Scientist: What surface of the target does this antibody Fv cover?

Colleague: The target is a bacterial DUF4258 domain-containing protein, and the Fv lies across a loop and neighboring helices that mix hydrophobic and charged side chains. Every structure and binding effect we discuss is computed rather than measured.

Scientist: The target sequence is: MQKPVKPAAAAVRPAKTDKPPQPWKPADATDRIRKMARGDFDLLSGLHWEEQLEARNLIVGDLLYLLKNGFVYEPGVKSTRPHLYKYEMEYTTPNSHGRTVRVVLIPCASANTIKIVTIMWRDEAVISGSRR

The starting Fv is: VH: EVQLQESGPSLVKPSQTLSLTCSVTGDSITSGFWSWIRKFPGNKLEYMGYIAYDGSTEYHPSLKSRISITRDTSKNQHYLQLSSVTTEDTATYYCANNSSGYWGEGTLVTVSA VL: DIVLTQSPATLSVTPGDSVSLSCRASQSIYFSVHWYQQKSHESPRLLIKYLVDLQSGIPSRFSGSGSGTDFTLSINSVETEDFGMYFCQQTRSFPYTFGGGTKLEIK

Each chain is numbered sequentially, without an antibody scheme. For the first step, judge light-chain S32W: does binding drop?

Colleague: No, predicted binding climbs sharply. In CDR-L1, serine only grazes target Glu50. Tryptophan hydrogen-bonds to it and rests against target Leu43, Leu44, Ser45 and Trp49, probably filling space serine leaves empty. The pose shifts, and heavy-chain Ser99 switches its hydrogen bond from target Asp42 to Asn112. This becomes the current lead.

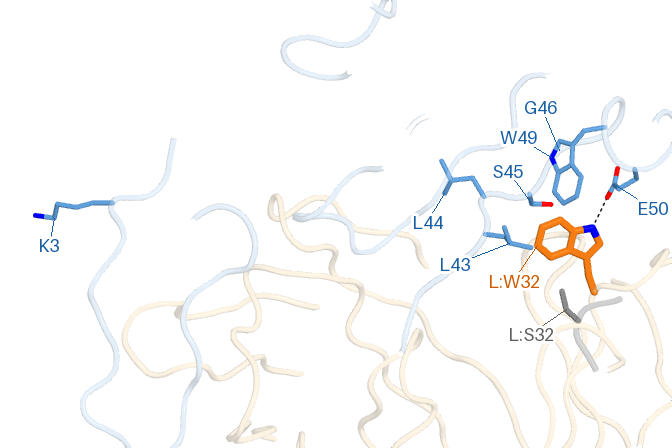
Light-chain S32W, with the old side chain gray, the new one orange, and target residues including Leu43, Trp49 and Glu50 blue. Only one of the repeated predictions is pictured each time, with dashes for its possible hydrogen bonds; a bond that most other predictions lack is treated as absent in the text.

Scientist: Hypothetically, would light-chain Y50H make binding worse or better?

Colleague: Far worse, by prediction. This CDR-L2 tyrosine touches target Asp42, Leu43 and Leu64 and hydrogen-bonds to the Leu43 backbone. Histidine retains only the Leu43 packing, perhaps lacking the reach for the rest.

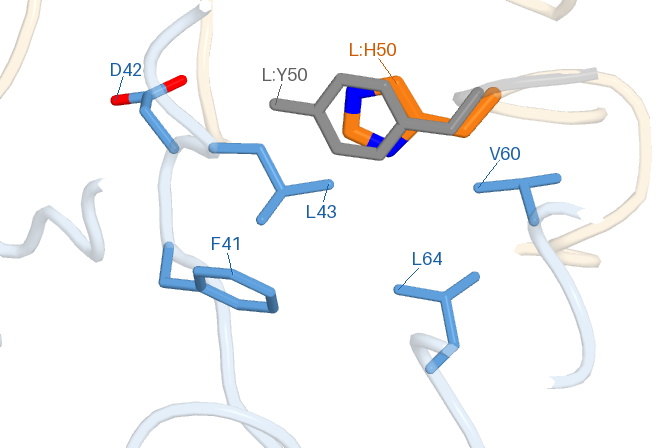
Light-chain Y50H beside target Asp42, Leu43 and Leu64.

Scientist: Can you tell me whether heavy-chain F33Y improves or worsens binding?

Colleague: Neither; the prediction looks neutral. The CDR-H1 phenylalanine leans on target Ala111, while tyrosine merely brushes Ala111 and Thr113, its hydroxyl gaining no bond to the target. Phenylalanine stays.

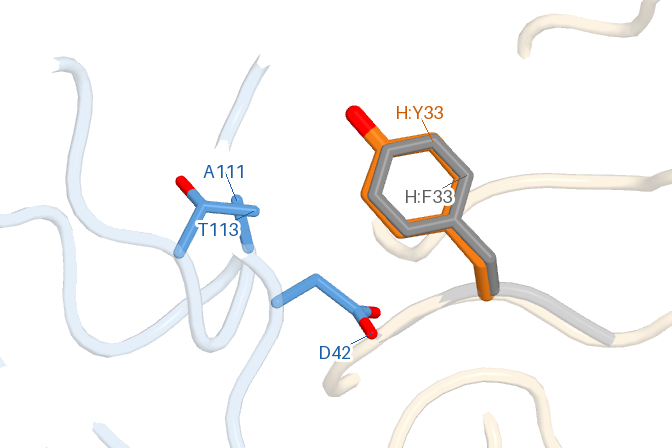
Heavy-chain F33Y beside target Ala111 and Thr113.

Scientist: Light-chain Y30E: keep or toss, binding-wise?

Colleague: Toss; predicted binding worsens greatly. The CDR-L1 tyrosine lies against target Glu50 and Glu54, whereas glutamate brings a negative charge near Glu50, suggesting repulsion. The pose moves, and light-chain Arg92 loses its salt bridge to target Glu50.

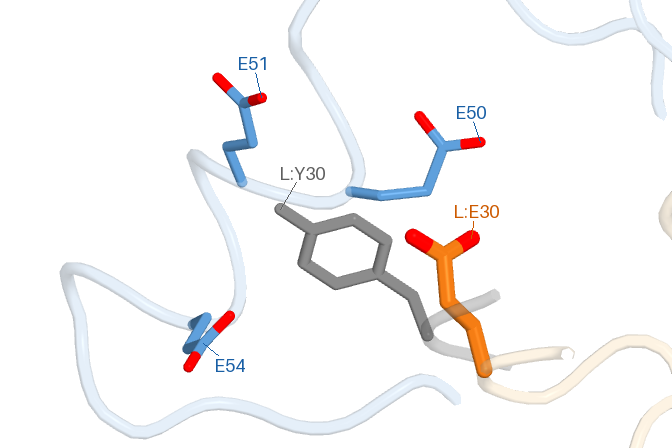
Light-chain Y30E beside target Glu50, Glu51 and Glu54.

Scientist: Judge heavy-chain N98R with light-chain D53E: does binding drop?

Colleague: No, it is predicted to rise. In CDR-H3, arginine turns asparagine's faint contact with target Asp42 into a salt bridge. In CDR-L2, glutamate preserves aspartate's packing against target Leu64 and salt bridge to Lys68. The new charge pair is a plausible reason, but neither substitution is tested alone. Both enter the current lead.

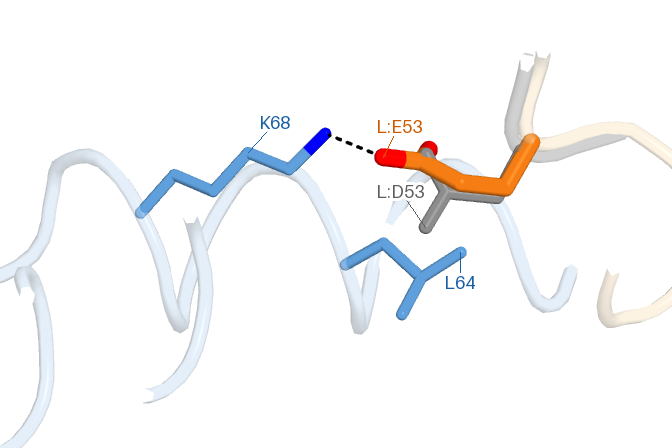
Light-chain D53E beside target Leu64 and Lys68.

Scientist: Would heavy-chain S99D make binding worse or better?

Colleague: Much worse, as modelled. This CDR-H3 serine touches target Phe41 and hydrogen-bonds to Asn112. The variant cannot be placed reliably, so its contacts offer no explanation.

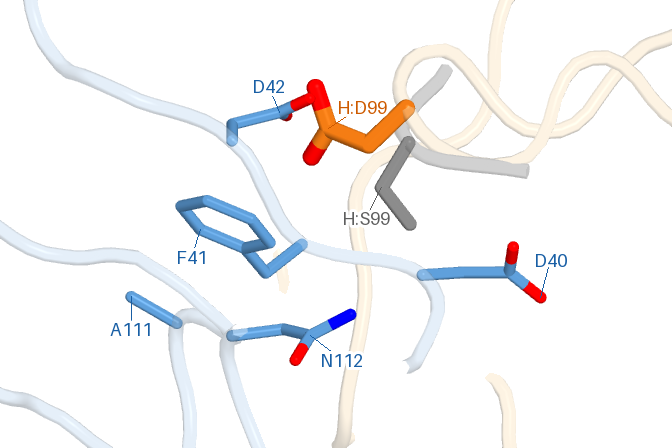
Heavy-chain S99D, laid onto the earlier design's pose, beside target Asp40, Phe41, Asp42 and Asn112.

Scientist: Does light-chain W32S improve or worsen binding?

Colleague: It worsens predicted binding severely. Serine has no stable target contact, surrendering tryptophan's packing and its hydrogen bond to target Glu50. This reversal supports the value of the large ring in the current lead too.

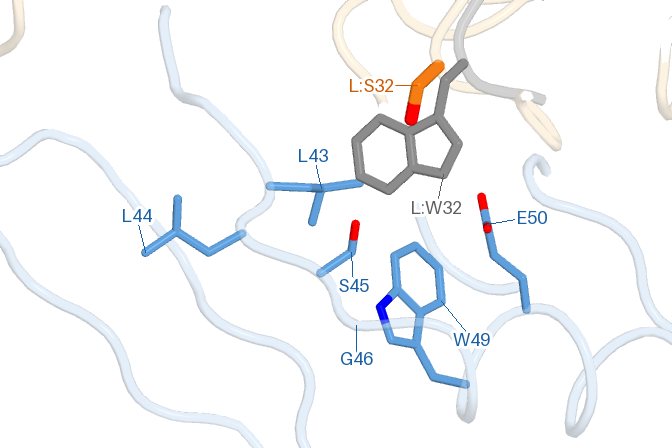
Light-chain W32S beside target Leu43, Trp49 and Glu50.

Scientist: Light-chain Y50S with light-chain R92K: keep or toss?

Colleague: Toss; computed binding falls steeply. Serine gives up tyrosine's hold on target Leu43 and Leu64 and just grazes Val60. In CDR-L3, lysine keeps the salt bridge to target Glu50 and trades Leu47 packing for hydrogen bonds with Ser45 and Gly46. This step cannot separate their effects.

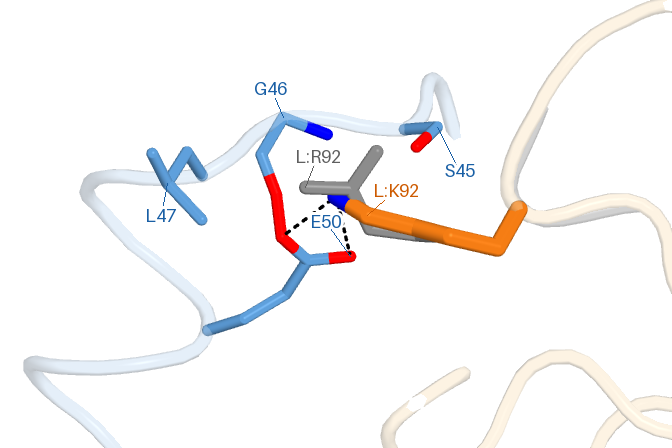
Light-chain R92K beside target Ser45, Gly46, Leu47 and Glu50.

Scientist: Judge heavy-chain G32M: does binding drop?

Colleague: Yes, a large drop is predicted. This CDR-H1 glycine forms a backbone-to-backbone hydrogen bond with target Ser110; methionine instead touches Asn112. The pose shifts, and contacts with target Ala15 and Lys16 vanish, although hydrogen bonds to Asp40 and Arg81 appear. The original arrangement may lack room for a long side chain.

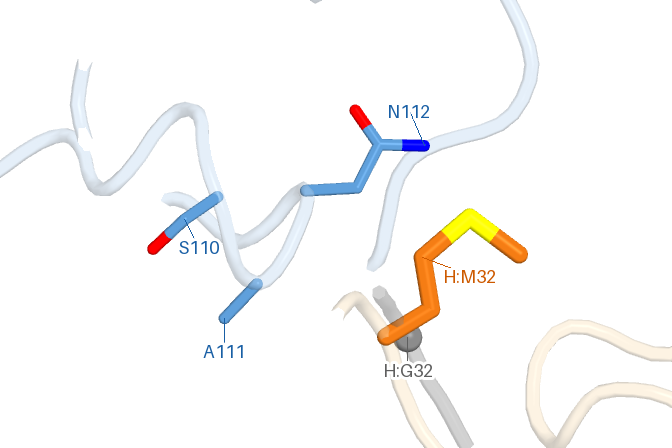
Heavy-chain G32M beside target Ser110, Ala111 and Asn112.

Scientist: Would heavy-chain S99V with light-chain W32L bind worse or better?

Colleague: Far worse, the prediction says. Neither new side chain can make the old hydrogen bonds, serine's to target Asn112 or tryptophan's to target Glu50. With no trustworthy pose for the pair, however, the cause remains uncertain.

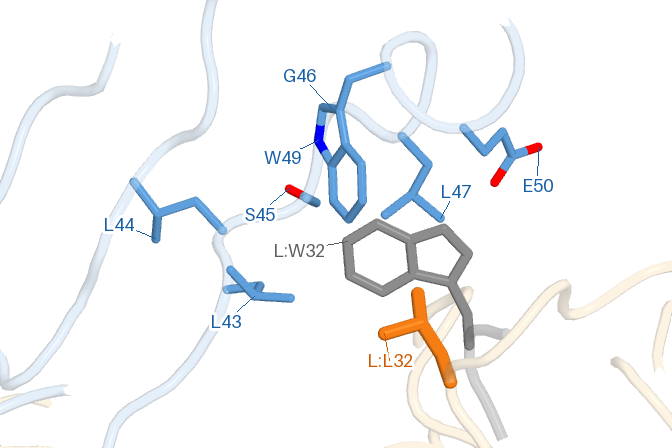
Light-chain W32L beside target Leu43, Trp49 and Glu50.

Scientist: Can you tell me whether light-chain K49F improves or worsens binding?

Colleague: It greatly worsens modelled binding. This framework lysine forms a salt bridge with target Asp42 and a hydrogen bond to the Phe41 backbone. Phenylalanine can supply neither and finds no lasting contact, which likely explains the loss.

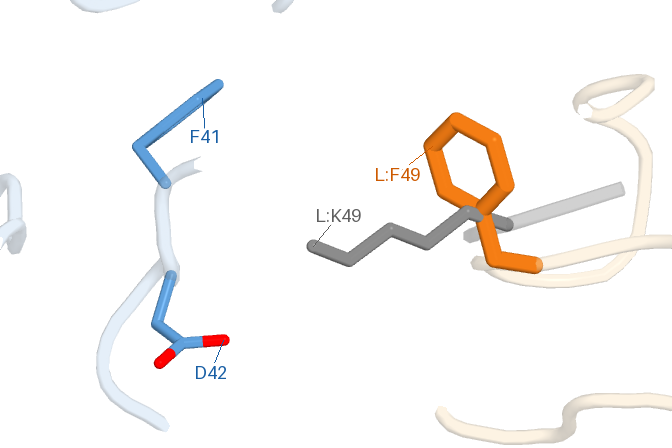
Light-chain K49F beside target Phe41 and Asp42.

Scientist: Heavy-chain S31Q with heavy-chain Y53E: keep or toss?

Colleague: Toss; predicted binding worsens. In CDR-H1, glutamine loses serine's packing and hydrogen bond with target Lys16, only skimming Ala15, Ala109 and Ser110. In CDR-H2, glutamate touches target Ser110 and Ala111 as tyrosine does. The lost bond may matter, but either substitution could be responsible.

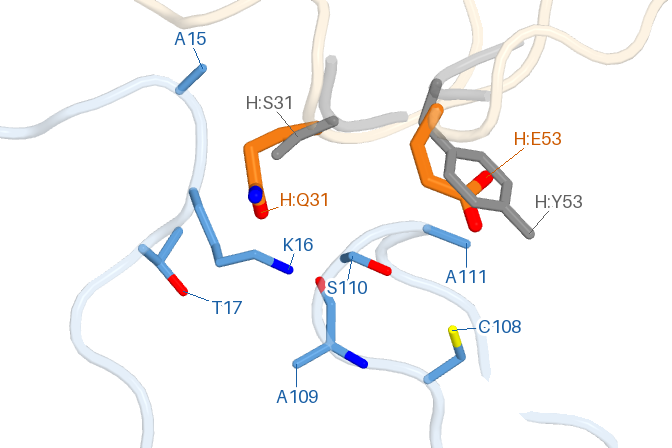
Heavy-chain S31Q and Y53E beside target Lys16, Ser110 and Ala111.

Scientist: Judge light-chain Y50Q: does binding drop?

Colleague: Yes, it is expected to drop. Glutamine only brushes target Leu43, Val60 and Leu64, without tyrosine's hydrogen bond, and light-chain Lys49 loses its salt bridge to target Asp42. The contacts do not explain why the penalty is milder than histidine's.

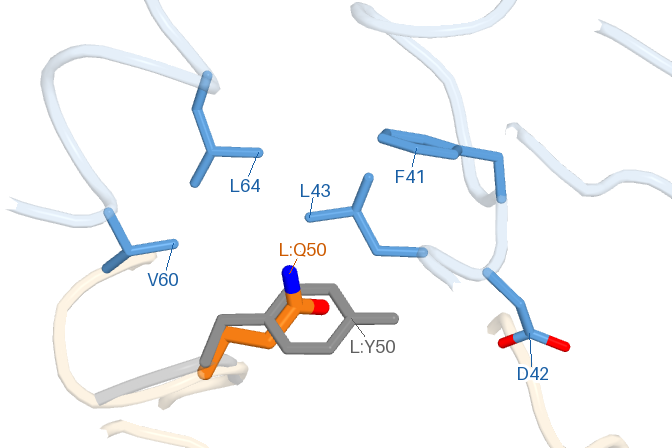
Light-chain Y50Q beside target Leu43, Val60 and Leu64.

Scientist: Would light-chain Y50S alone make binding worse or better?

Colleague: Much worse, by prediction. Serine again leaves just a faint touch on target Val60, so it is damaging even without light-chain R92K. Every replacement tried here loses the bond to the target Leu43 backbone and some packing, suggesting tyrosine's ring and hydroxyl work together.

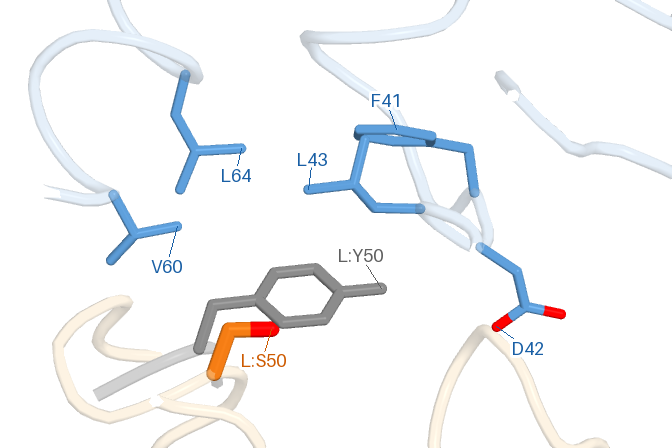
Light-chain Y50S beside target Leu43, Val60 and Leu64.

Scientist: Does heavy-chain F33Y with heavy-chain S99P improve or worsen binding?

Colleague: It worsens computed binding sharply. Tyrosine maintains contact with target Ala111. Proline touches target Phe41 and Asp42 but lacks serine's hydrogen bond to Asn112. Since heavy-chain F33Y alone looks neutral in an earlier lead, proline is the likelier cause, perhaps through that lost bond or a constrained loop.

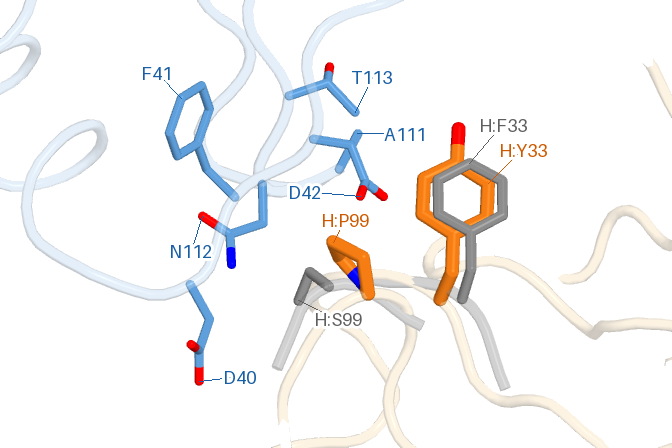
Heavy-chain S99P and F33Y beside target Phe41, Asp42, Ala111 and Asn112.

Scientist: Heavy-chain S28R with light-chain W32F: keep or toss?

Colleague: Toss; predicted binding is far weaker. In CDR-H1, arginine exchanges serine's contact with target Ala15 for a glancing one with Pro14. Phenylalanine touches target Trp49 and Glu50 but lacks tryptophan's hydrogen bond and its packing along Leu43 to Ser45. Either change could contribute.

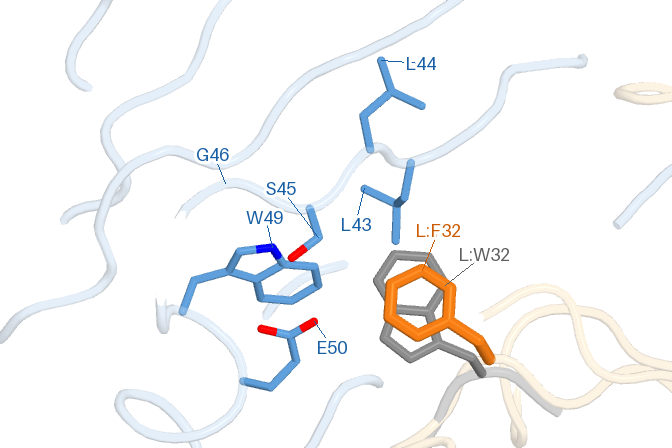
Light-chain W32F beside target Leu43, Ser45, Trp49 and Glu50.

Scientist: Judge heavy-chain G26L: does binding drop?

Colleague: No, predicted binding holds about steady. This CDR-H1 glycine scarcely meets target Ala11 and Arg13, while leucine hydrogen-bonds to both through its backbone. Why that brings no benefit is unclear, and the substitution is not carried forward.

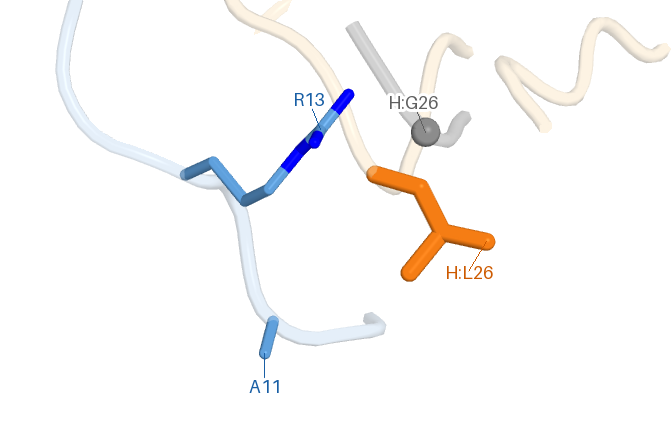
Heavy-chain G26L beside target Ala11 and Arg13.

Scientist: Which design is best overall?

Colleague: The one carrying light-chain S32W, light-chain D53E and heavy-chain N98R. It is predicted to bind far better than the start, with a confidently modelled interface.

Its sequence is: VH: EVQLQESGPSLVKPSQTLSLTCSVTGDSITSGFWSWIRKFPGNKLEYMGYIAYDGSTEYHPSLKSRISITRDTSKNQHYLQLSSVTTEDTATYYCANRSSGYWGEGTLVTVSA VL: DIVLTQSPATLSVTPGDSVSLSCRASQSIYFWVHWYQQKSHESPRLLIKYLVELQSGIPSRFSGSGSGTDFTLSINSVETEDFGMYFCQQTRSFPYTFGGGTKLEIK

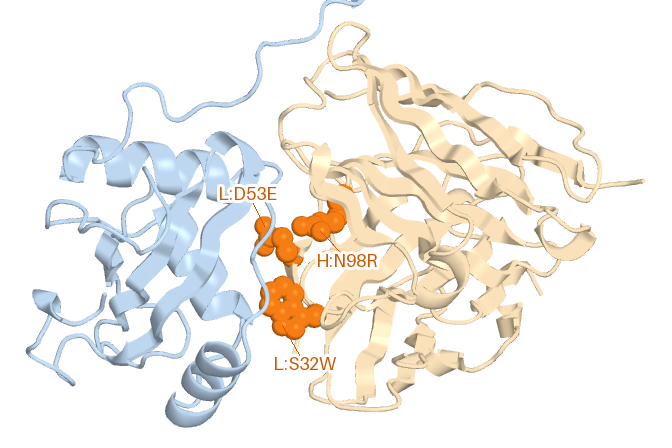
The whole final complex, with the target pale blue, the binder pale orange and side chains that differ from the start as orange spheres.

Scientist: So what does this target want from a binder?

Colleague: The predictions favor aromatics that both pack and hydrogen-bond: light-chain Trp32 against target Leu43 to Ser45, Trp49 and Glu50; light-chain Tyr50 against target Leu43 and Leu64; and light-chain Tyr30 along the target's acidic helix.

They also favor complementary charges, most clearly light-chain Lys49 at target Asp42. Heavy-chain Arg98 at target Asp42, light-chain Arg92 at target Glu50 and light-chain Glu53 at target Lys68 fit that pattern, though none is tested alone. Small residues seem to suit heavy-chain Gly32 and Ser99, which hydrogen-bond to target Ser110 and Asn112 respectively.

They disfavor shrinking those aromatics, placing negative charge beside target Glu50, and replacing those small residues with bulkier ones. New contacts alone do not ensure better predicted binding, especially when they displace existing ones.